Nanobody design against an SseB C-terminal domain-containing protein

The target is the SseB protein C-terminal domain-containing protein of Arenimonas oryziterrae, possibly a single domain of it.

Target sequence: MSAEWEQLDRTAKSAMTAVLKKYRDVQCAYLLKRFDEGGVSHFTLSIVFDGEANSEAINAAISAFAGVAPPEKELEVLLLTPDLQRKVIAQAKAEPFYVRD

Starting nanobody, numbered sequentially along the chain: QVQLVESGGGSVQAGGSLRLSCAASGSTSTLRLLGWFRQAPGKEREGVAALSTRLGTIYYANSVKGRFTVSLDNAKNTVYLQMNSLKPEDTALYYCAASPWSTEENDRPSNYMYWGQGTQVTVSA

Predicted starting complex, target first:
């Protein structure tokens, strides 16, 4: 894994936190990473809402990521149900980069 | 962003078939969730069929399973709904919908960001 992806991970988490905290219906968010066969990093923003999805919050996070990422780097977004959130935590041993409050 | 335009609606007798098309334009490479919804007068909008392209999941309402098929032509940025063995209860305004995010709950209208204006399907007895 290259230092470039680690720097992007840190800056993206910071940028997205700054916008997500403005939306009270976002409970928490994860930034998941995988590497393809060529070693290229792929990022997934996984979001938990208190109810129905809020497209304004999602779009704000996508824009924040795009503001710090190279133009070719896309952000995947996955909305988490309680069941999927439990799987993400167990499988990836993931910790959220953002928690409300 | 994304514009969705439905076509292929019309009137047909029970037992007939129709194929709805939904042409997507704009930032279509970002789309991850594509679906068809319908709304009959006096009823709530309901999910009919949907694709989650990254999760690889397909949804069909129980009332349409075996009769309707949703498919995607990536080259044309067009999603289709093939409707066979149509019944009068399929009469509704059919909407194409899309989102740039993934979810396992692809049957819920609230998970869709972009919507077409709808195309009417009328099935006579």
């Amino acid at each position: 894994m290259s230092a470039e992806w680690e720097q992007l991970d840190r800056t993206a988490k910071s940028a997205m936190t700054a916008v997500l905290k403005k939306y009270r219906d976002v409970q928490c968010a994860y930034l998941l990473k995988r590497f393809d066969e060529g070693g290229v990093s792929h990022f997934t923003l996984s979001i938990v809402f208190d109810g129905e999805a809020n497209s304004e919050a999602i779009n704000a996070a996508i824009s924040a990521f795009a503001g710090v990422a190279p133009p070719e780097k896309e952000l995947e977004v996955l909305l988490l149900t309680p069941d999927l959130q439990r799987k993400v935590i167990a499988q990836a041993k993931a910790e959220p980069f953002y928690v409300r409050d | 962003q994304v514009q969705l335009v439905e076509s292929g609606g019309g009137s047909v007798q029970a037992g007939g078939s129709l194929r709805l098309s939904c042409a997507a334009s704009g930032s279509t490479s970002t789309l991850r969730l594509l679906g068809w919804f319908r709304q009959a007068p006096g009823k709530e909008r309901e999910g009919v069929a949907a694709l989650s392209t990254r999760l690889g999941t397909i949804y069909y309402a129980n009332s349409v399973k075996g009769r309707f098929t949703v498919s995607l032509d990536n080259a044309k940025n067009t999603v289709y709904l093939q409707m066979n063995s149509l019944k009068p209860e399929d009469t509704a305004l059919y909407y194409c919908a899309a989102s740039p995010w993934s979810t396992e709950e692809n049957d819920r209208p609230s998970n869709y960001m972009y919507w077409g204006q709808g195309t009417q399907v009328t099935v006579s007895a």

All structures and binding changes here are computed predictions, not laboratory measurements.

Trial 1 makes E104G+M113I in CDR3 of the starting design, the first reference. The binder's Glu104 rests against target Leu84, and its Met113 grazes target Asn59. The pair is predicted to weaken binding. The variant has no reliable placement on the target. Glycine removes the side chain that meets Leu84 and may loosen the loop, but either mutation could be responsible.

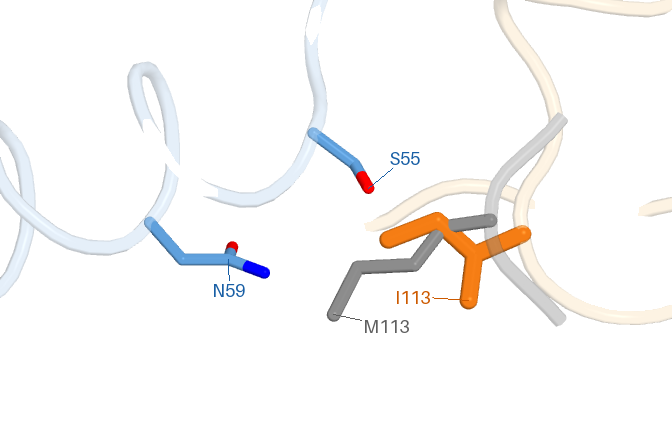
M113I near target Ser55 and Asn59, with the old side chain gray, the new one orange and target residues blue. Only one of the repeated predictions is pictured each time, with dashes for its possible hydrogen bonds; the text counts only contacts that most of the models share.

Trial 2 tests S110A alone, at a CDR3 serine that lies against target Glu52. Incorporating S110A is expected to reduce affinity. The modelled complex becomes uncertain, so the contacts cannot show why losing this hydroxyl matters here.

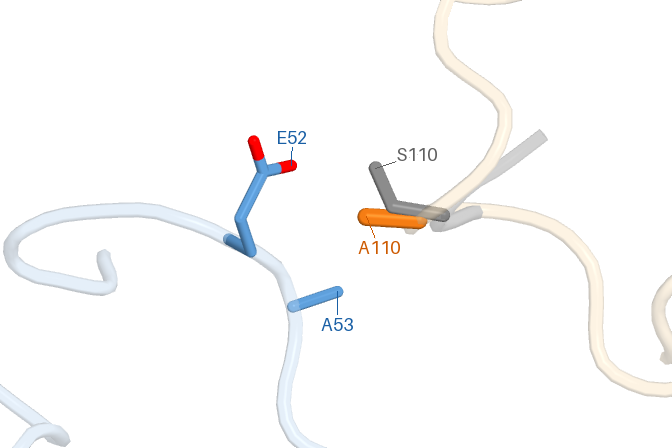
S110A beside target Glu52 and Ala53.

Trial 3 makes N106L+R108K, at two CDR3 positions with no consistent hold on the target. The variant gains predicted affinity and becomes the reference. Neither new residue makes a lasting contact, so any benefit is probably indirect, perhaps through the shape of the loop.

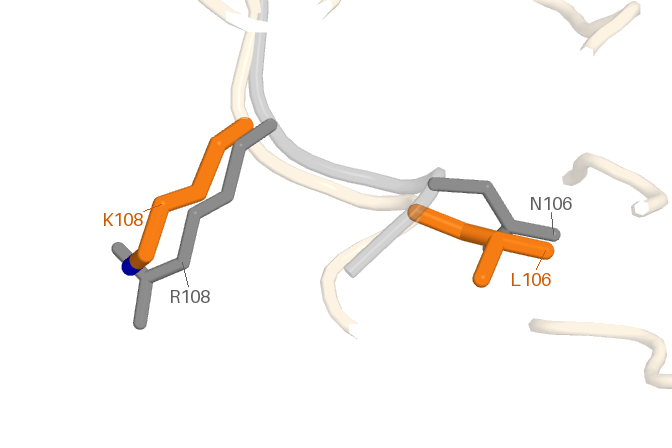
N106L+R108K, with no target residue close enough to draw.

Trial 4 tests R32Q in CDR1, where the binder's Arg32 forms a salt bridge with Glu76 on a target strand. The R32Q variant should bind far less tightly than the reference. No dependable binding mode remains. Glutamine is polar but neutral, which suggests that the positive charge is an important anchor.

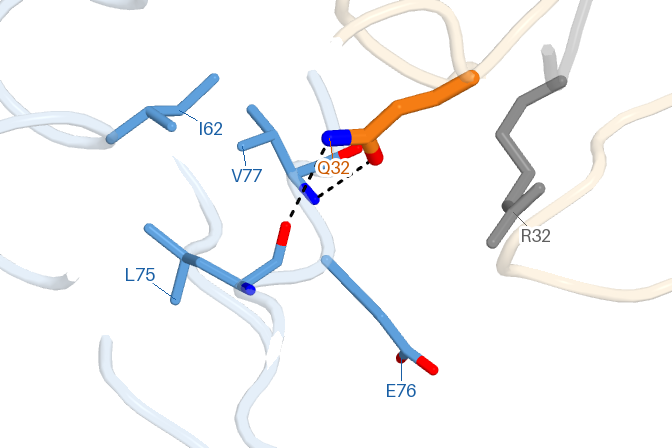
R32Q with target Ile62, Leu75, Glu76 and Val77.

Trial 5 makes R32L+M113L, replacing the binder's salt bridge partner for target Glu76 and the methionine that brushes target Asn59. For predicted binding, the pair is detrimental. Leu32 keeps no regular contact, and Leu113 only skims target Ser55 and Asn59. The lost charge pair is the likely cost, as in trial 4.

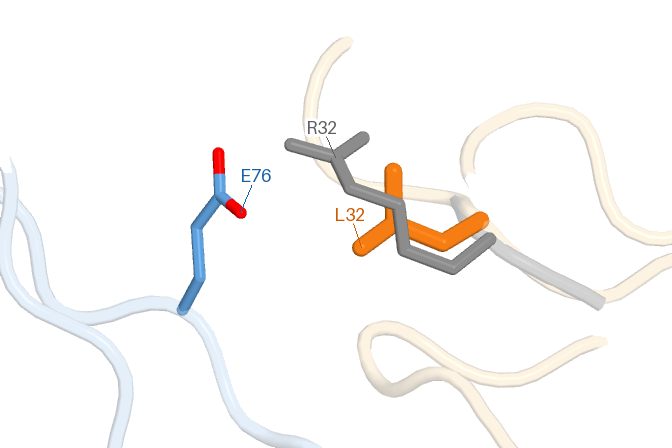
R32L near target Glu76.

Trial 6 makes L55V+S102D. The binder's Leu55, in CDR2, and Ser102, in CDR3, both lean on target Leu78, and Ser102 also forms backbone hydrogen bonds with target Val77 and Leu79. With both mutations in place, predicted binding falls sharply. The variant cannot be positioned with confidence. Valine has less reach and aspartate brings a charge to a hydrophobic stretch of strand, so either could hurt.

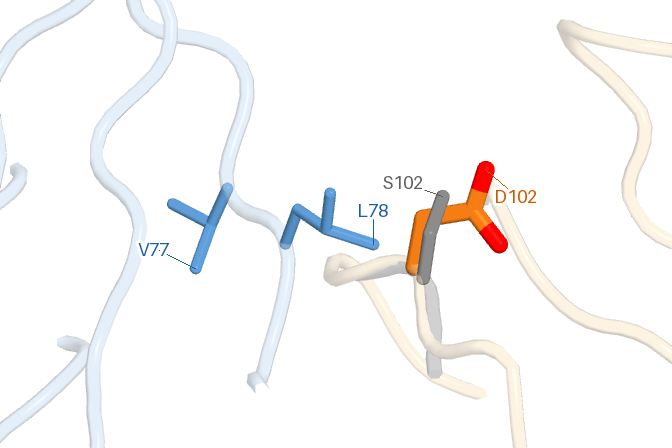
S102D beside target Val77 and Leu78.

Trial 7 combines I58T+S110A+M113G. The binder's Ile58, in CDR2, has no stable contact, while its Ser110 meets target Glu52 and its Met113 just reaches target Asn59. The combination greatly weakens predicted binding. The resulting complex is too uncertain to divide the loss among the three.

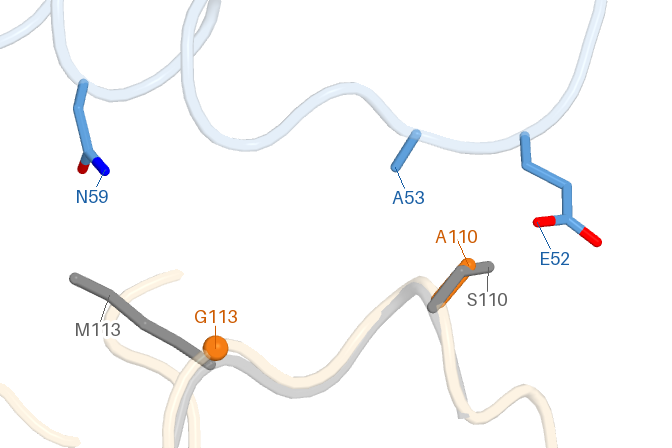
S110A and M113G with target Glu52, Ala53 and Asn59.

Trial 8 makes T103A+M113Y in CDR3, where Thr103 sits against target Leu79 and Met113 is in marginal contact with target Asn59. Incorporating the pair is predicted to reduce affinity. Ala103 still touches Leu79, and Tyr113 lies along target Ser55, Glu56 and Asn59, hydrogen bonding to the last. The binder's Trp101 also reaches Asn59, and its Arg32 and Arg54 form salt bridges with target Glu74.

However, Arg32 leaves target Glu76, binder Leu55 leaves target Leu78, and binder Glu104 leaves target Leu84. The bulky ring may shift the whole nanobody, gaining local contacts at the expense of better ones, though T103A could contribute.

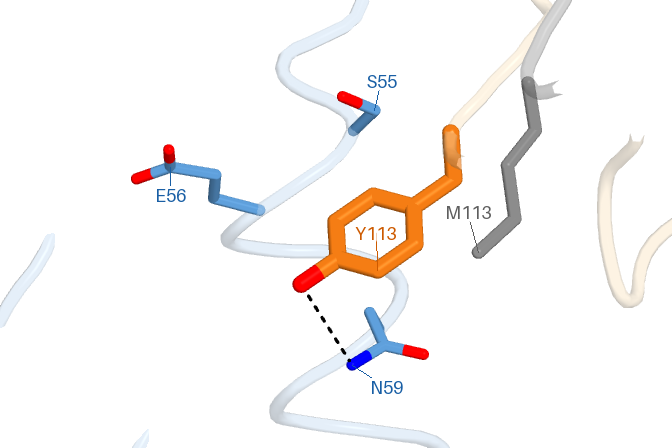
M113Y with target Ser55, Glu56 and Asn59.

Trial 9 combines R32K+R54F+N111T, one mutation in each CDR. The binder's Arg32 pairs with target Glu76, its Arg54 lies against Glu76 and near the like-charged target Arg34, and its Asn111 lightly touches target Ala53 and Leu79. The variant loses much of its predicted affinity. Its orientation on the target is unresolved. Lysine keeps the charge but is shorter and lacks the guanidinium group, while phenylalanine is uncharged, so the grip on Glu76 may suffer twice.

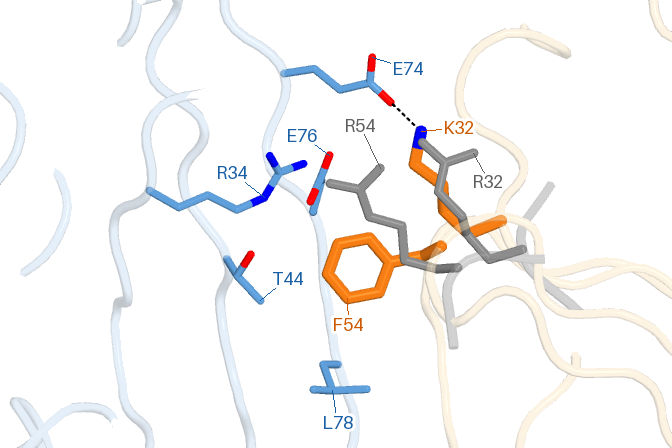
R32K and R54F with target Arg34, Thr44, Glu74, Glu76 and Leu78.

Trial 10 tests M113G alone, removing the binder side chain that grazes target Asn59. This variant should bind much less tightly than the reference. No trustworthy complex emerges. So faint a contact does not explain the loss, and the flexibility of glycine may unsettle CDR3 in this sequence.

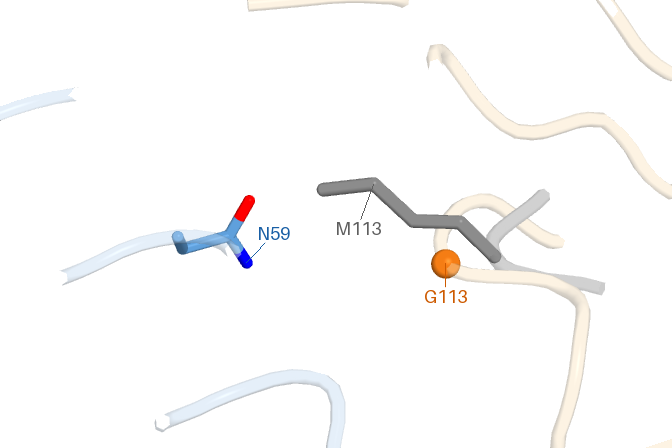
M113G near target Asn59.

Trial 11 combines S102T+E105F+S110G in CDR3. Ser102 pairs through its backbone with target Val77 and Leu79 and touches Leu78, Glu105 rests on target Thr81, and Ser110 on target Glu52. For predicted binding, the set is strongly detrimental. The model finds no convincing fit. A branched residue at the strand pairing, a large ring and a flexible glycine could each disturb the loop.

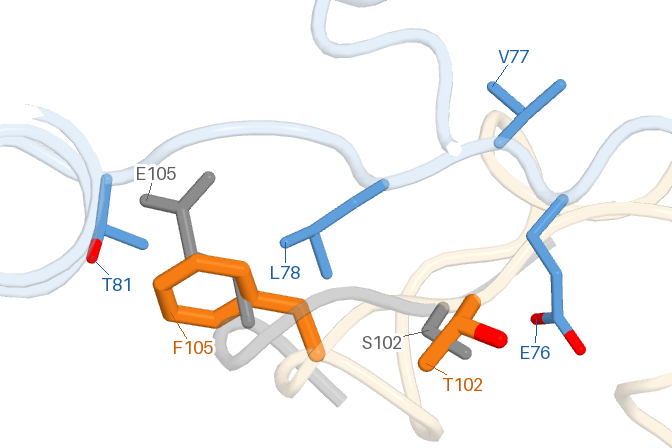
S102T and E105F with target Glu76, Val77, Leu78 and Thr81.

Trial 12 combines T30S+S99A+S110A. The binder's Thr30, in CDR1, and Ser99, in CDR3, make no persistent contact, while its Ser110 lies against target Glu52. With these mutations in place, predicted binding rises, and the variant becomes the reference. Ala110 still meets Glu52, and the other two stay off the target, so the contacts do not account for the gain. S110A alone is unfavorable in trial 2, suggesting that its effect depends on the surrounding sequence or that its partners outweigh it.

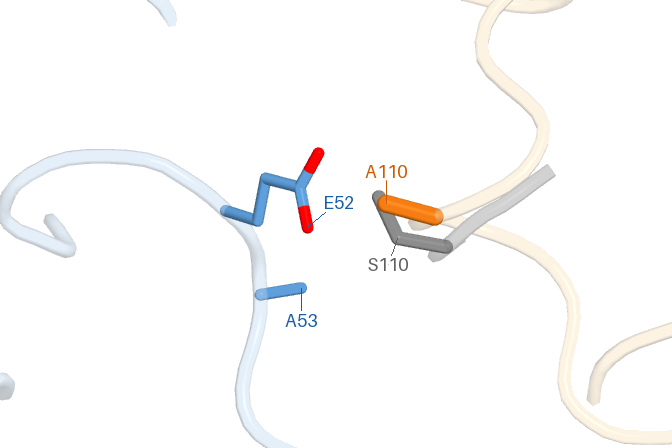
S110A next to target Glu52 and Ala53.

Trial 13 tests S102R, at the binder residue whose backbone bonds to target Val77 and Leu79. S102R severely weakens predicted binding. The variant has no well-defined position on the target. Although these bonds involve only the main chain, they hold the side chain close to the strand, where arginine probably fits poorly.

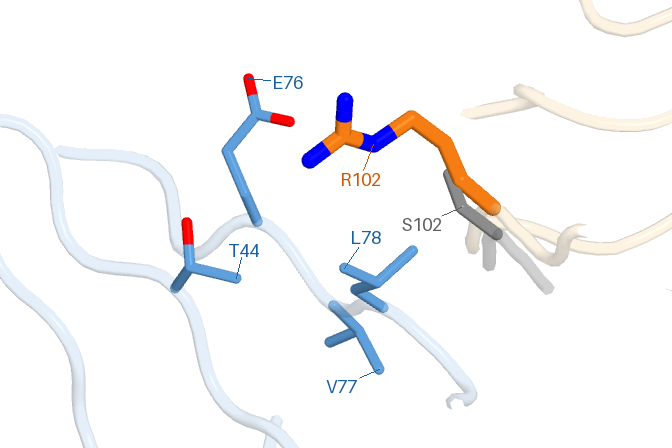
S102R with target Thr44, Glu76, Val77 and Leu78.

Trial 14 tests E104R, at the CDR3 glutamate that rests against Leu84 in a target helix. Incorporating E104R is expected to reduce affinity greatly. The new contacts cannot be read reliably. Target Lys87 is nearby, so the site may suit a negative charge and repel a positive one.

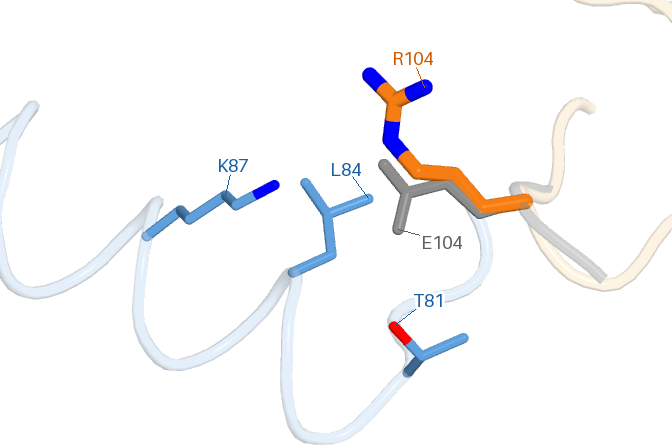
E104R laid onto the reference pose, with target Thr81, Leu84 and Lys87.

Trial 15 combines S102A+E104D+N111L in CDR3. Ser102 pairs with the target strand at Val77 and Leu79, Glu104 meets target Leu84, and Asn111 touches target Leu79. The variant suffers a large loss of predicted affinity. Its binding mode is again doubtful. Aspartate keeps the charge but may be too short, and alanine removes a hydroxyl that might support the loop, but neither effect can be separated from that of N111L.

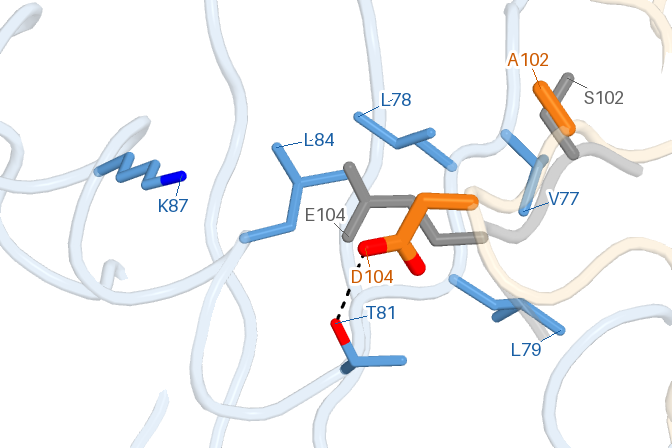
S102A and E104D with target Val77, Leu78, Leu79, Thr81, Leu84 and Lys87.

Trial 16 applies M113G to the reference that now carries T30S+S99A+S110A, in which Met113 still only brushes target Asn59. The variant should bind far more tightly than the reference, and it takes over that role. Gly113 merely skims target Ser55, which cannot explain the gain. The same mutation has the opposite effect in trial 10, so the three intervening changes appear to matter. They may let CDR3 use the extra room or backbone freedom to sit better against the target helix.

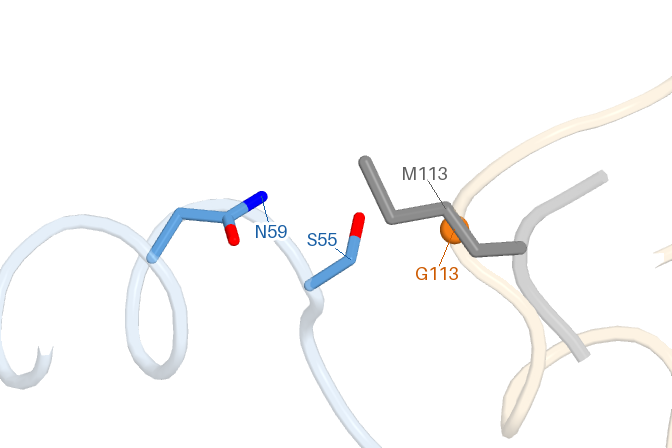
M113G near target Ser55 and Asn59.

Trial 17 makes R32Y+A110S, where the binder's Arg32 forms its salt bridge with target Glu76 and its Ala110 lies against target Glu52. For predicted binding, the pair is detrimental. Ser110 keeps the Glu52 contact, but Tyr32 hardly reaches Glu76. The binder's Arg54 stops resting on Glu76 and comes near the like-charged target Arg34, while its Ser30 gains a hydrogen bond to target Glu74. The lost salt bridge is the likeliest cause, though the restored serine may contribute.

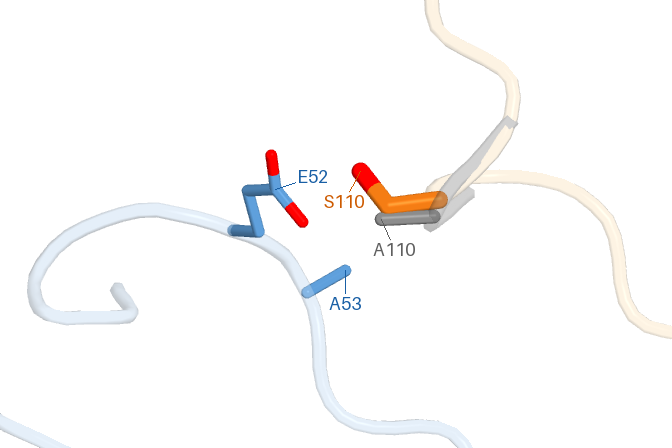
A110S beside target Glu52 and Ala53.

The best design is the one from trial 16, carrying T30S+S99A+N106L+R108K+S110A+M113G. Its interface is modelled with confidence, and it is predicted to bind far better than the starting design.

Final sequence: QVQLVESGGGSVQAGGSLRLSCAASGSTSSLRLLGWFRQAPGKEREGVAALSTRLGTIYYANSVKGRFTVSLDNAKNTVYLQMNSLKPEDTALYYCAAAPWSTEELDKPANYGYWGQGTQVTVSA

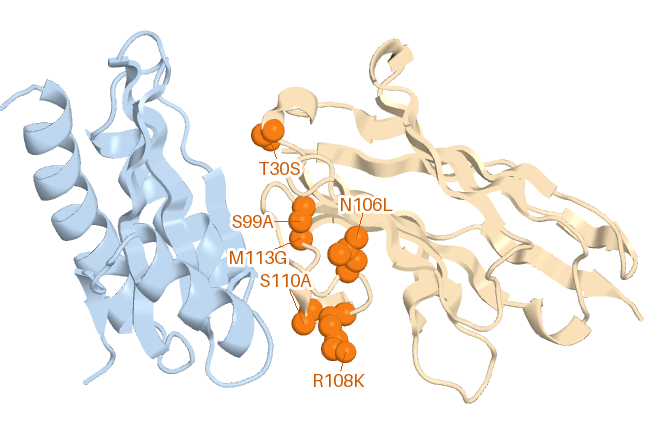
The final complex, with the target pale blue, the binder pale orange and side chains that differ from the start as orange spheres.

The predictions favor a binder that offers positive charge to target Glu76 and lays CDR3 along the strand from Val77 to Leu79. Arg32 and Arg54 supply the charge, and every variant lacking Arg32 fares worse. Ser102 supplies the backbone pairing, and no variant replacing it is favored, although only arginine is tested alone. The large aromatic Trp101, never mutated, covers target Ser55, Ile58, Val77 and Leu79, while the binder's Thr103 and Asn111 also meet Leu79. Glu104 appears to need both its length and its negative charge beside target Leu84. The binder's Glu105 rests on target Thr81, and its small Ala110 on target Glu52.

The predictions argue against neutral residues at binder position 32, bulk at 102, positive charge at 104 and, less clearly, a large ring at 113. The gains come from positions with little or no target contact, and they depend on context: Gly113 is favored only once Ser30, Ala99 and Ala110 are in place.